Engineer: The target is a bacterial DUF2442 domain-containing protein.

Target sequence: MFLQVTAAKYVNGYKIELSFNDGRHGIADLTDALSGPVFEPLNNESQFSDFRVDEELETIVWATGADMAPEYLYFQAFKDNKELQEQFRQWGYIHQ

Starting minibinder: MSLREKIEEIHEKLIEVGKDPKEILKEIEELEKEIKKLSKEERKELRRYIRRLEKTIEKMGKGEQAIPKPEYEPYAEPFEELAEKLEELLQ

Modelled complex:
Amino acid sequence: MFLQVTAAKYVNGYKIELSFNDGRHGIADLTDALSGPVFEPLNNESQFSDFRVDEELETIVWATGADMAPEYLYFQAFKDNKELQEQFRQWGYIHQ
Amino acid sequence: MSLREKIEEIHEKLIEVGKDPKEILKEIEELEKEIKKLSKEERKELRRYIRRLEKTIEKMGKGEQAIPKPEYEPYAEPFEELAEKLEELLQ
Repeated sequence: MFLQVTAAKYVNGYKIELSFNDGRHGIADLTDALSGPVFEPLNNESQFSDFRVDEELETIVWATGADMAPEYLYFQAFKDNKELQEQFRQWGYIHQ
Repeated sequence: MSLREKIEEIHEKLIEVGKDPKEILKEIEELEKEIKKLSKEERKELRRYIRRLEKTIEKMGKGEQAIPKPEYEPYAEPFEELAEKLEELLQ
């Protein structure tokens, strides 16, 4: 089953409160995730806060047209959750 | 393996780090051929899965992917072309 972002709300700084279709809810801090030509413009709180949940992509899309994979947002929201570490290794987001 | 499961598997490879983009492109090409053989009703049943995959591929082709994958940059044009083919099958 595809992982889906079901709700997203701007918190402050570069943080987004996210809900997922597995029932989990958490806050992703993207401060260090906004690199490269696509995401660099989002290192501006006005631009970063200008997003919506897109029904077809089932994730957040910023007004710039950038989106972020639900799996990566899930990792950022739950990176310290001990039960999820194996999933994150399988995705290649962590190495141990 | 069902076609839905193949779509889901290929999509997972696209969001994973360390996968070979040439091999994923071959898998998508074979998948497109399988989708082409479906009836209109069968494609309608798989529309959500095909659309999600098509949009992910399109974003990779445009360099708008959600995860940095510099190894995919030389394949942007083939990814965009396959996204267009999948989009046409959803008509």

Analyst: All structures and binding effects here are computed, and would need experiments to confirm them.

Engineer: The first step is Arg48Tyr, in the binder's third helix. How does it fare?

Analyst: It is predicted to strengthen binding and becomes the incumbent, the best design so far. Arginine forms a salt bridge with target Glu58. Tyrosine instead rests against target Phe2 and Glu58 and hydrogen-bonds to Gln4 and Glu58, which may offset the lost charge pair.

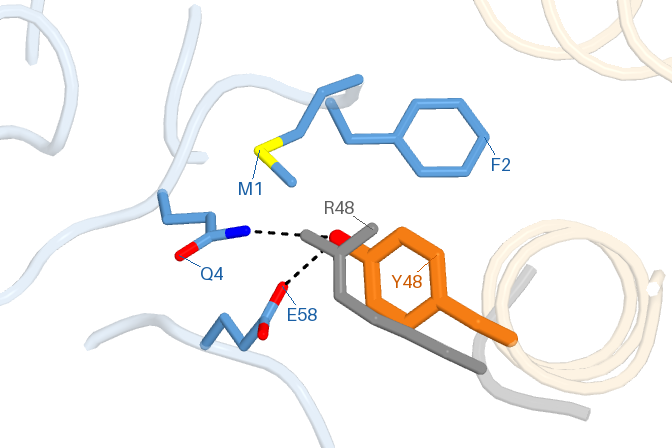
Arg48Tyr beside target Phe2, Gln4 and Glu58, with the old side chain gray, the new one orange and target residues blue. Each close-up shows one of several predicted models, with close polar atoms joined by dashes; the text counts only contacts that most of the models share.

Engineer: What about Tyr49Arg in that helix, with Ala66Leu in a loop?

Analyst: The calculation strongly disfavors the pair. In the incumbent, Tyr49 meets target Phe2, and Ala66 nestles against target Phe39, Met68 and Tyr72. Leucine might crowd that patch, but the variant has no reliable placement to show a cause.

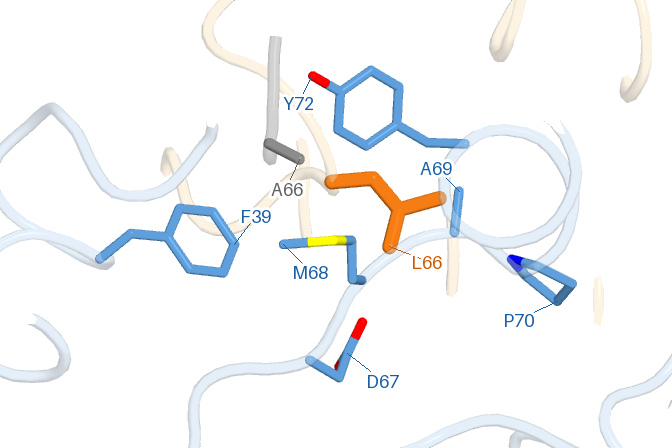
Ala66Leu overlaid on the incumbent's pose, near target Phe39, Met68 and Tyr72.

Engineer: And His11Met in the first helix, with Tyr49Leu?

Analyst: They are predicted to weaken binding greatly. Both original rings lie against target Phe2. The replacements are hydrophobic, but the modelled complex is too uncertain to explain the loss.

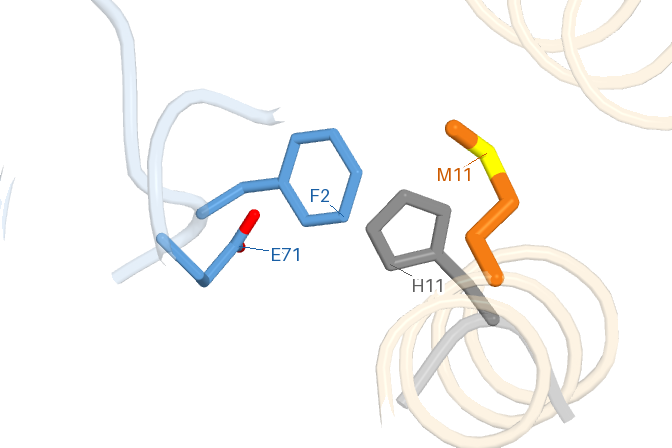
His11Met near target Phe2 and Glu71.

Engineer: How do Tyr49Glu and Arg51Lys, both in the third helix, compare?

Analyst: They are computed to be favorable, and both carry forward. Glu49 still touches target Phe2, so that contact needs no ring. Lys51 gives up arginine's salt bridge to target Glu56 but lies along Glu56 and Leu57. Binder Arg52 switches its salt bridge from target Glu58 to Glu71. Neither substitution can be credited alone.

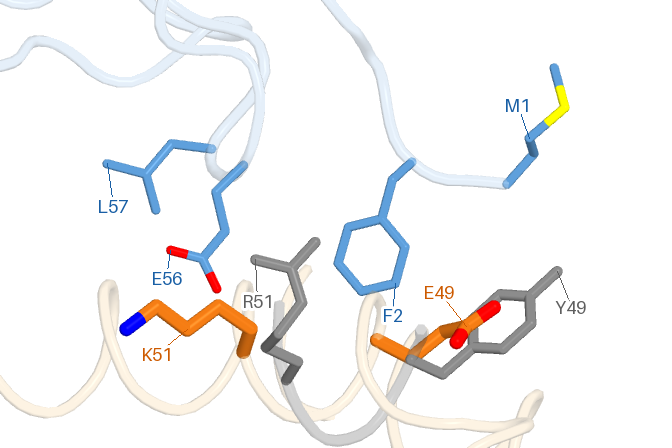
Arg51Lys and Tyr49Glu with target Phe2, Glu56 and Leu57.

Engineer: What does Ile7Arg do in the first helix?

Analyst: It is predicted to impair binding severely. Ile7 only grazes target Phe2, and the variant cannot be placed dependably, so contacts explain little. Perhaps a charge here disturbs the binder's own packing.

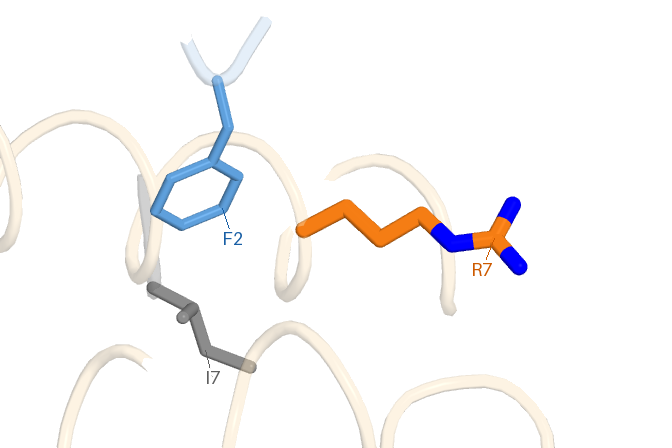
Ile7Arg overlaid on the incumbent's pose, beside target Phe2.

Engineer: What about Ile15Val in that helix, with Ile67Lys in a loop?

Analyst: Together they are computed to be highly unfavorable. Ile15 sits against target Glu71 and Trp91, and Ile67 against target Tyr72 and Tyr93. Shortening one and charging the other may spoil this largely aromatic packing, though no trustworthy structure emerges.

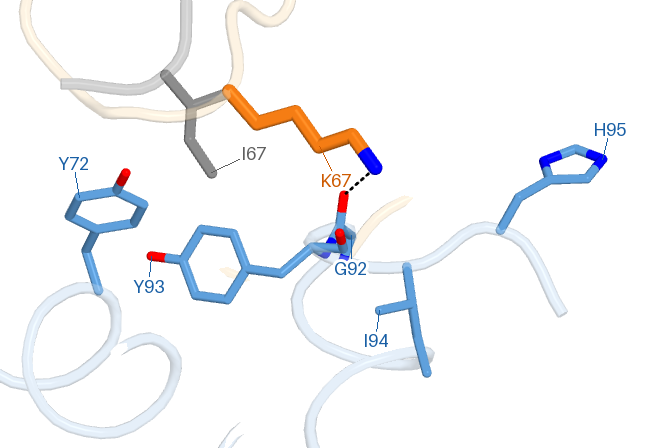
Ile67Lys near target Tyr72, Gly92 and Tyr93.

Engineer: And Lys55Ile, in the third helix?

Analyst: That is strongly disfavored by the calculation. Both side chains touch target Leu57, but only lysine pairs with the charge of target Asp67. Binder Lys59 also loses its hydrogen bond to that aspartate's backbone. The positive charge seems important, and Lys55 stays.

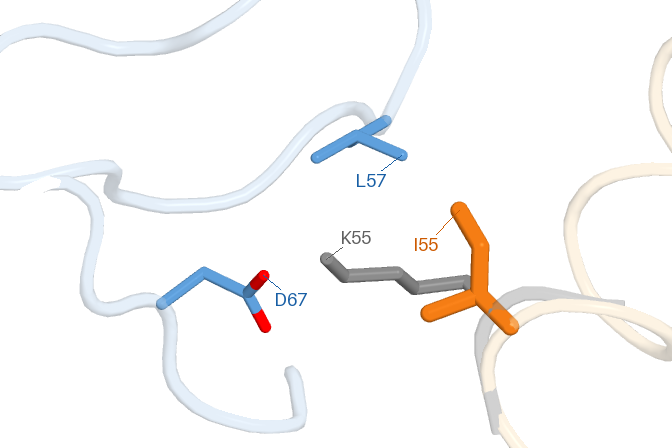
Lys55Ile with target Leu57 and Asp67.

Engineer: What of Ile15Tyr, with Glu16Trp in the adjoining loop?

Analyst: The pair is predicted to weaken binding. Tyr15 reaches target Ala69 and Pro70 but leaves Trp91, which Trp16 touches as glutamate does. The binder shifts, parting its His11 from target Phe2 and bringing its Glu12 near target Glu71. The added bulk may force those like charges together.

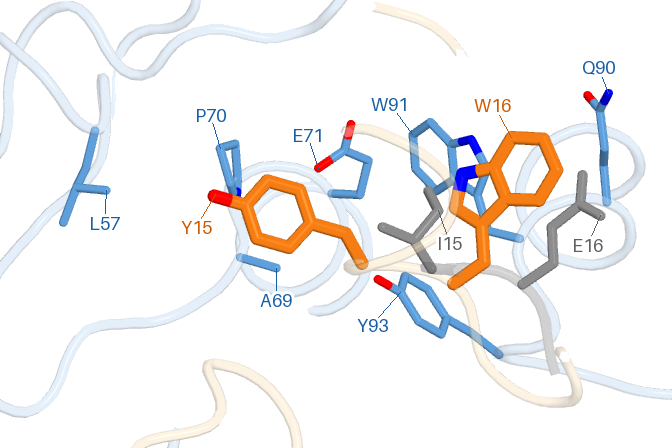
Ile15Tyr and Glu16Trp with target Ala69, Pro70, Glu71 and Trp91.

Engineer: How about Tyr48Arg and Lys59Tyr, in the third helix?

Analyst: This step is predicted to improve binding greatly and gives the new incumbent. Arg48 trades tyrosine's contacts with target Phe2 and Gln4 for the Glu58 salt bridge. Tyr59 loses lysine's salt bridge to target Asp67, but hydrogen-bonds to Asp67 and the Met68 backbone while covering Asp67 through Pro70. That broad fit plausibly helps, though its effect is not isolated.

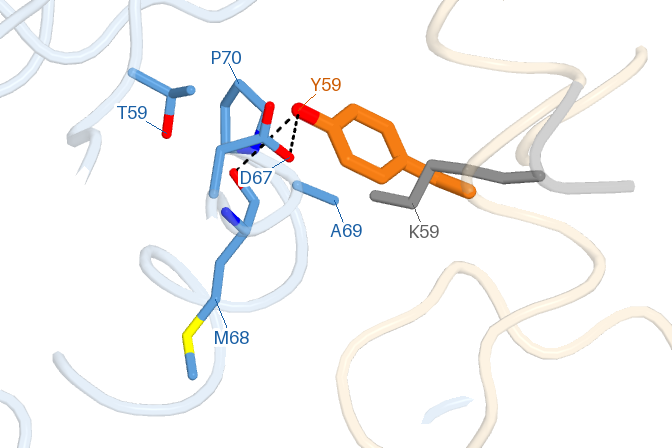
Lys59Tyr by target Asp67, Met68, Ala69 and Pro70, with the old binder overlaid on the new pose.

Engineer: And the loop substitutions Glu16His and Val17Ile?

Analyst: Predicted binding is essentially unchanged, so the incumbent stays. His16 leans on target Gln90 and Trp91, where glutamate only brushes Gln90. Ile17 keeps valine's hydrogen bond to Gln90, which runs between backbones.

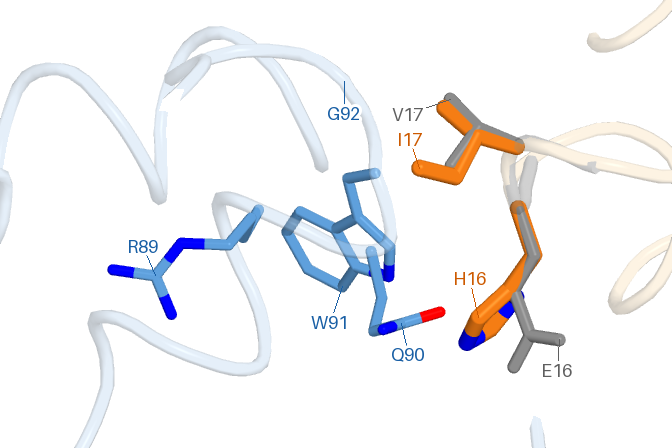
Val17Ile and Glu16His beside target Gln90 and Trp91.

Engineer: What happens with Glu64Ile and Gln65Leu, in the loop after the third helix?

Analyst: They are computed to be unfavorable. Glu64 hardly reaches the target, but Gln65 hydrogen-bonds to the backbone of target Ala33 and Ser35 and rests against Phe39, Met68 and Tyr72. Neither replacement holds a lasting contact, perhaps because glutamine's amide anchors the loop.

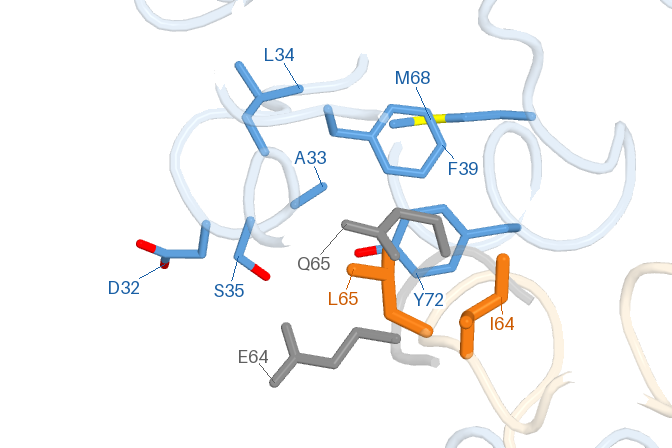
Gln65Leu and Glu64Ile near target Ala33, Ser35, Phe39 and Tyr72.

Engineer: And Glu64Ala with Ile67Ser?

Analyst: The calculation finds little difference, and neither is kept. Position 64 remains peripheral. Where Ile67 now only skims the target, serine meets target Gly92 and Tyr93 and hydrogen-bonds to the Trp91 backbone. Binder Gln65 and Ala66 each lose a hydrogen bond, possibly cancelling that gain.

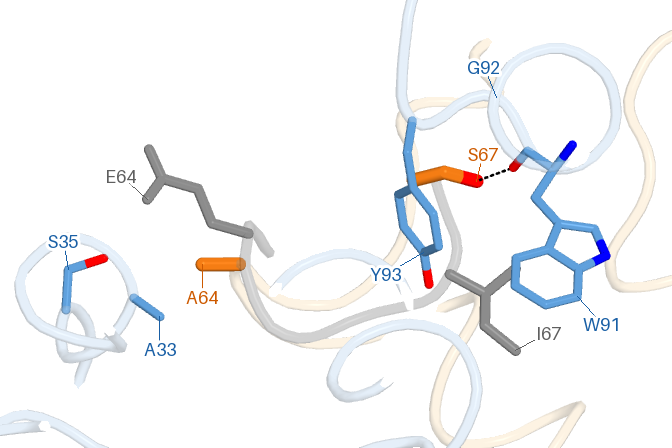
Ile67Ser and Glu64Ala near target Ser35, Trp91 and Tyr93, with the old binder overlaid on the new pose.

Engineer: How do Ile15Val and Lys51Tyr fare?

Analyst: They are predicted to impair binding. Valine keeps target Trp91 but no longer reaches Glu71, which also loses its salt bridge to binder Arg52. Tyr51 touches target Leu57 as well as Glu56, apparently without making up the difference.

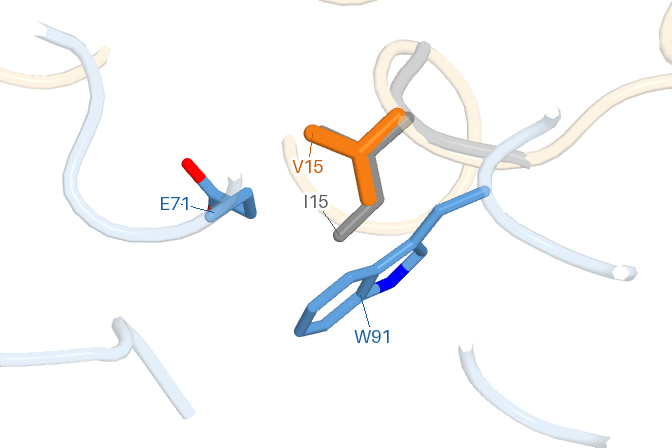
Ile15Val with target Glu71 and Trp91.

Engineer: What about Ile15Arg with Val17Phe?

Analyst: The calculation disfavors them. Arg15 keeps isoleucine's contacts and gains a salt bridge to target Glu71, but binder Arg52 loses its own, so the arginines may compete. Phe17 retains the backbone bond to target Gln90 while its packing moves to Gly92.

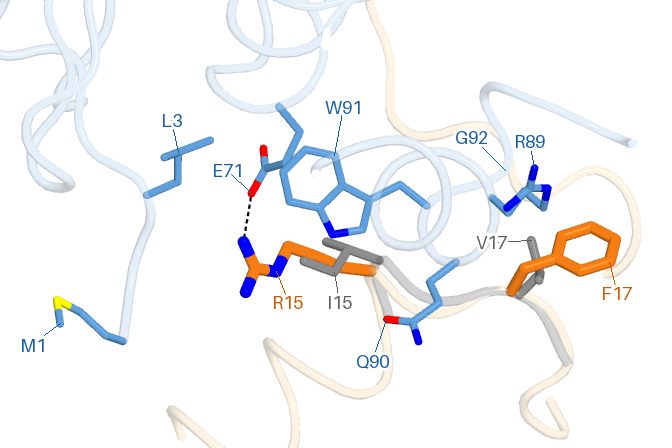
Ile15Arg and Val17Phe with target Glu71, Gln90, Trp91 and Gly92.

Engineer: And Arg52Ala with Tyr59Lys?

Analyst: That is predicted to weaken binding sharply. Ala52 still touches target Phe2 but forfeits salt bridges to Glu58 and Glu71 and a hydrogen bond to the Leu3 backbone. Lys59 replaces tyrosine's wide footprint with a salt bridge to target Asp67. Either loss could matter.

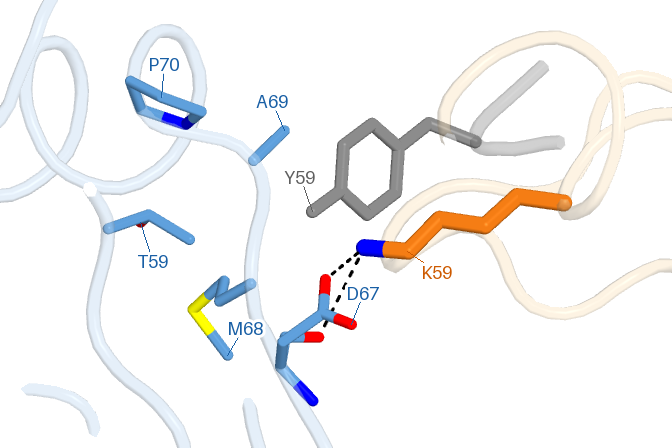
Tyr59Lys near target Asp67, Met68, Ala69 and Pro70.

Engineer: What if Tyr59Lys comes with Lys51Glu?

Analyst: This is also computed to be highly unfavorable. Lys59 again offers only the Asp67 salt bridge, while Glu51 puts a negative charge beside target Glu56, where lysine rests. The binder shifts and its Arg47 loses a salt bridge to Glu56, consistent with repulsion.

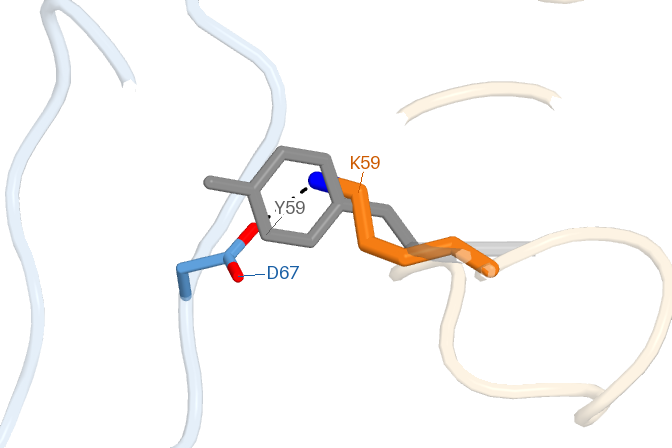
Tyr59Lys beside target Asp67, with the old binder overlaid on the new pose.

Engineer: Which design ranks highest overall?

Analyst: The one carrying Tyr49Glu, Arg51Lys and Lys59Tyr, with arginine back at position 48. It is predicted to bind far better than the start.

Its sequence: MSLREKIEEIHEKLIEVGKDPKEILKEIEELEKEIKKLSKEERKELRREIKRLEKTIEYMGKGEQAIPKPEYEPYAEPFEELAEKLEELLQ

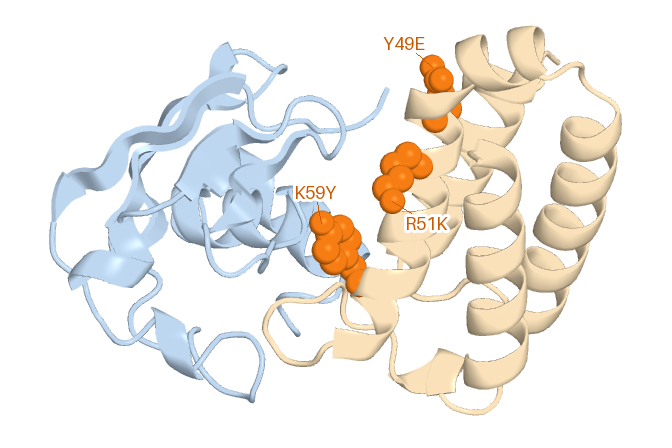
The final complex, with the target pale blue, the binder pale orange and side chains that differ from the start as orange spheres.

Engineer: What does this target want from a binder?

Analyst: The predictions favor a positively charged third helix facing the target's acids: binder Arg47 and Lys51 by Glu56, Arg48 by Glu58, Arg52 between Glu58 and Glu71, and Lys55 by Asp67. At position 59 they favor designs with tyrosine, which both covers and hydrogen-bonds to the target's Asp67 to Pro70 stretch. Elsewhere, binder His11 and Glu49 flank target Phe2, a medium-sized hydrophobic Ile15 meets target Trp91, and a polar Gln65 holds the target's backbone.

They argue against removing the charge of Lys55 or putting arginine at position 7. With less certainty, since these substitutions come in pairs, they also disfavor an acid at 51, trimming Arg52, replacing Ile15, and leucine at 65 or 66.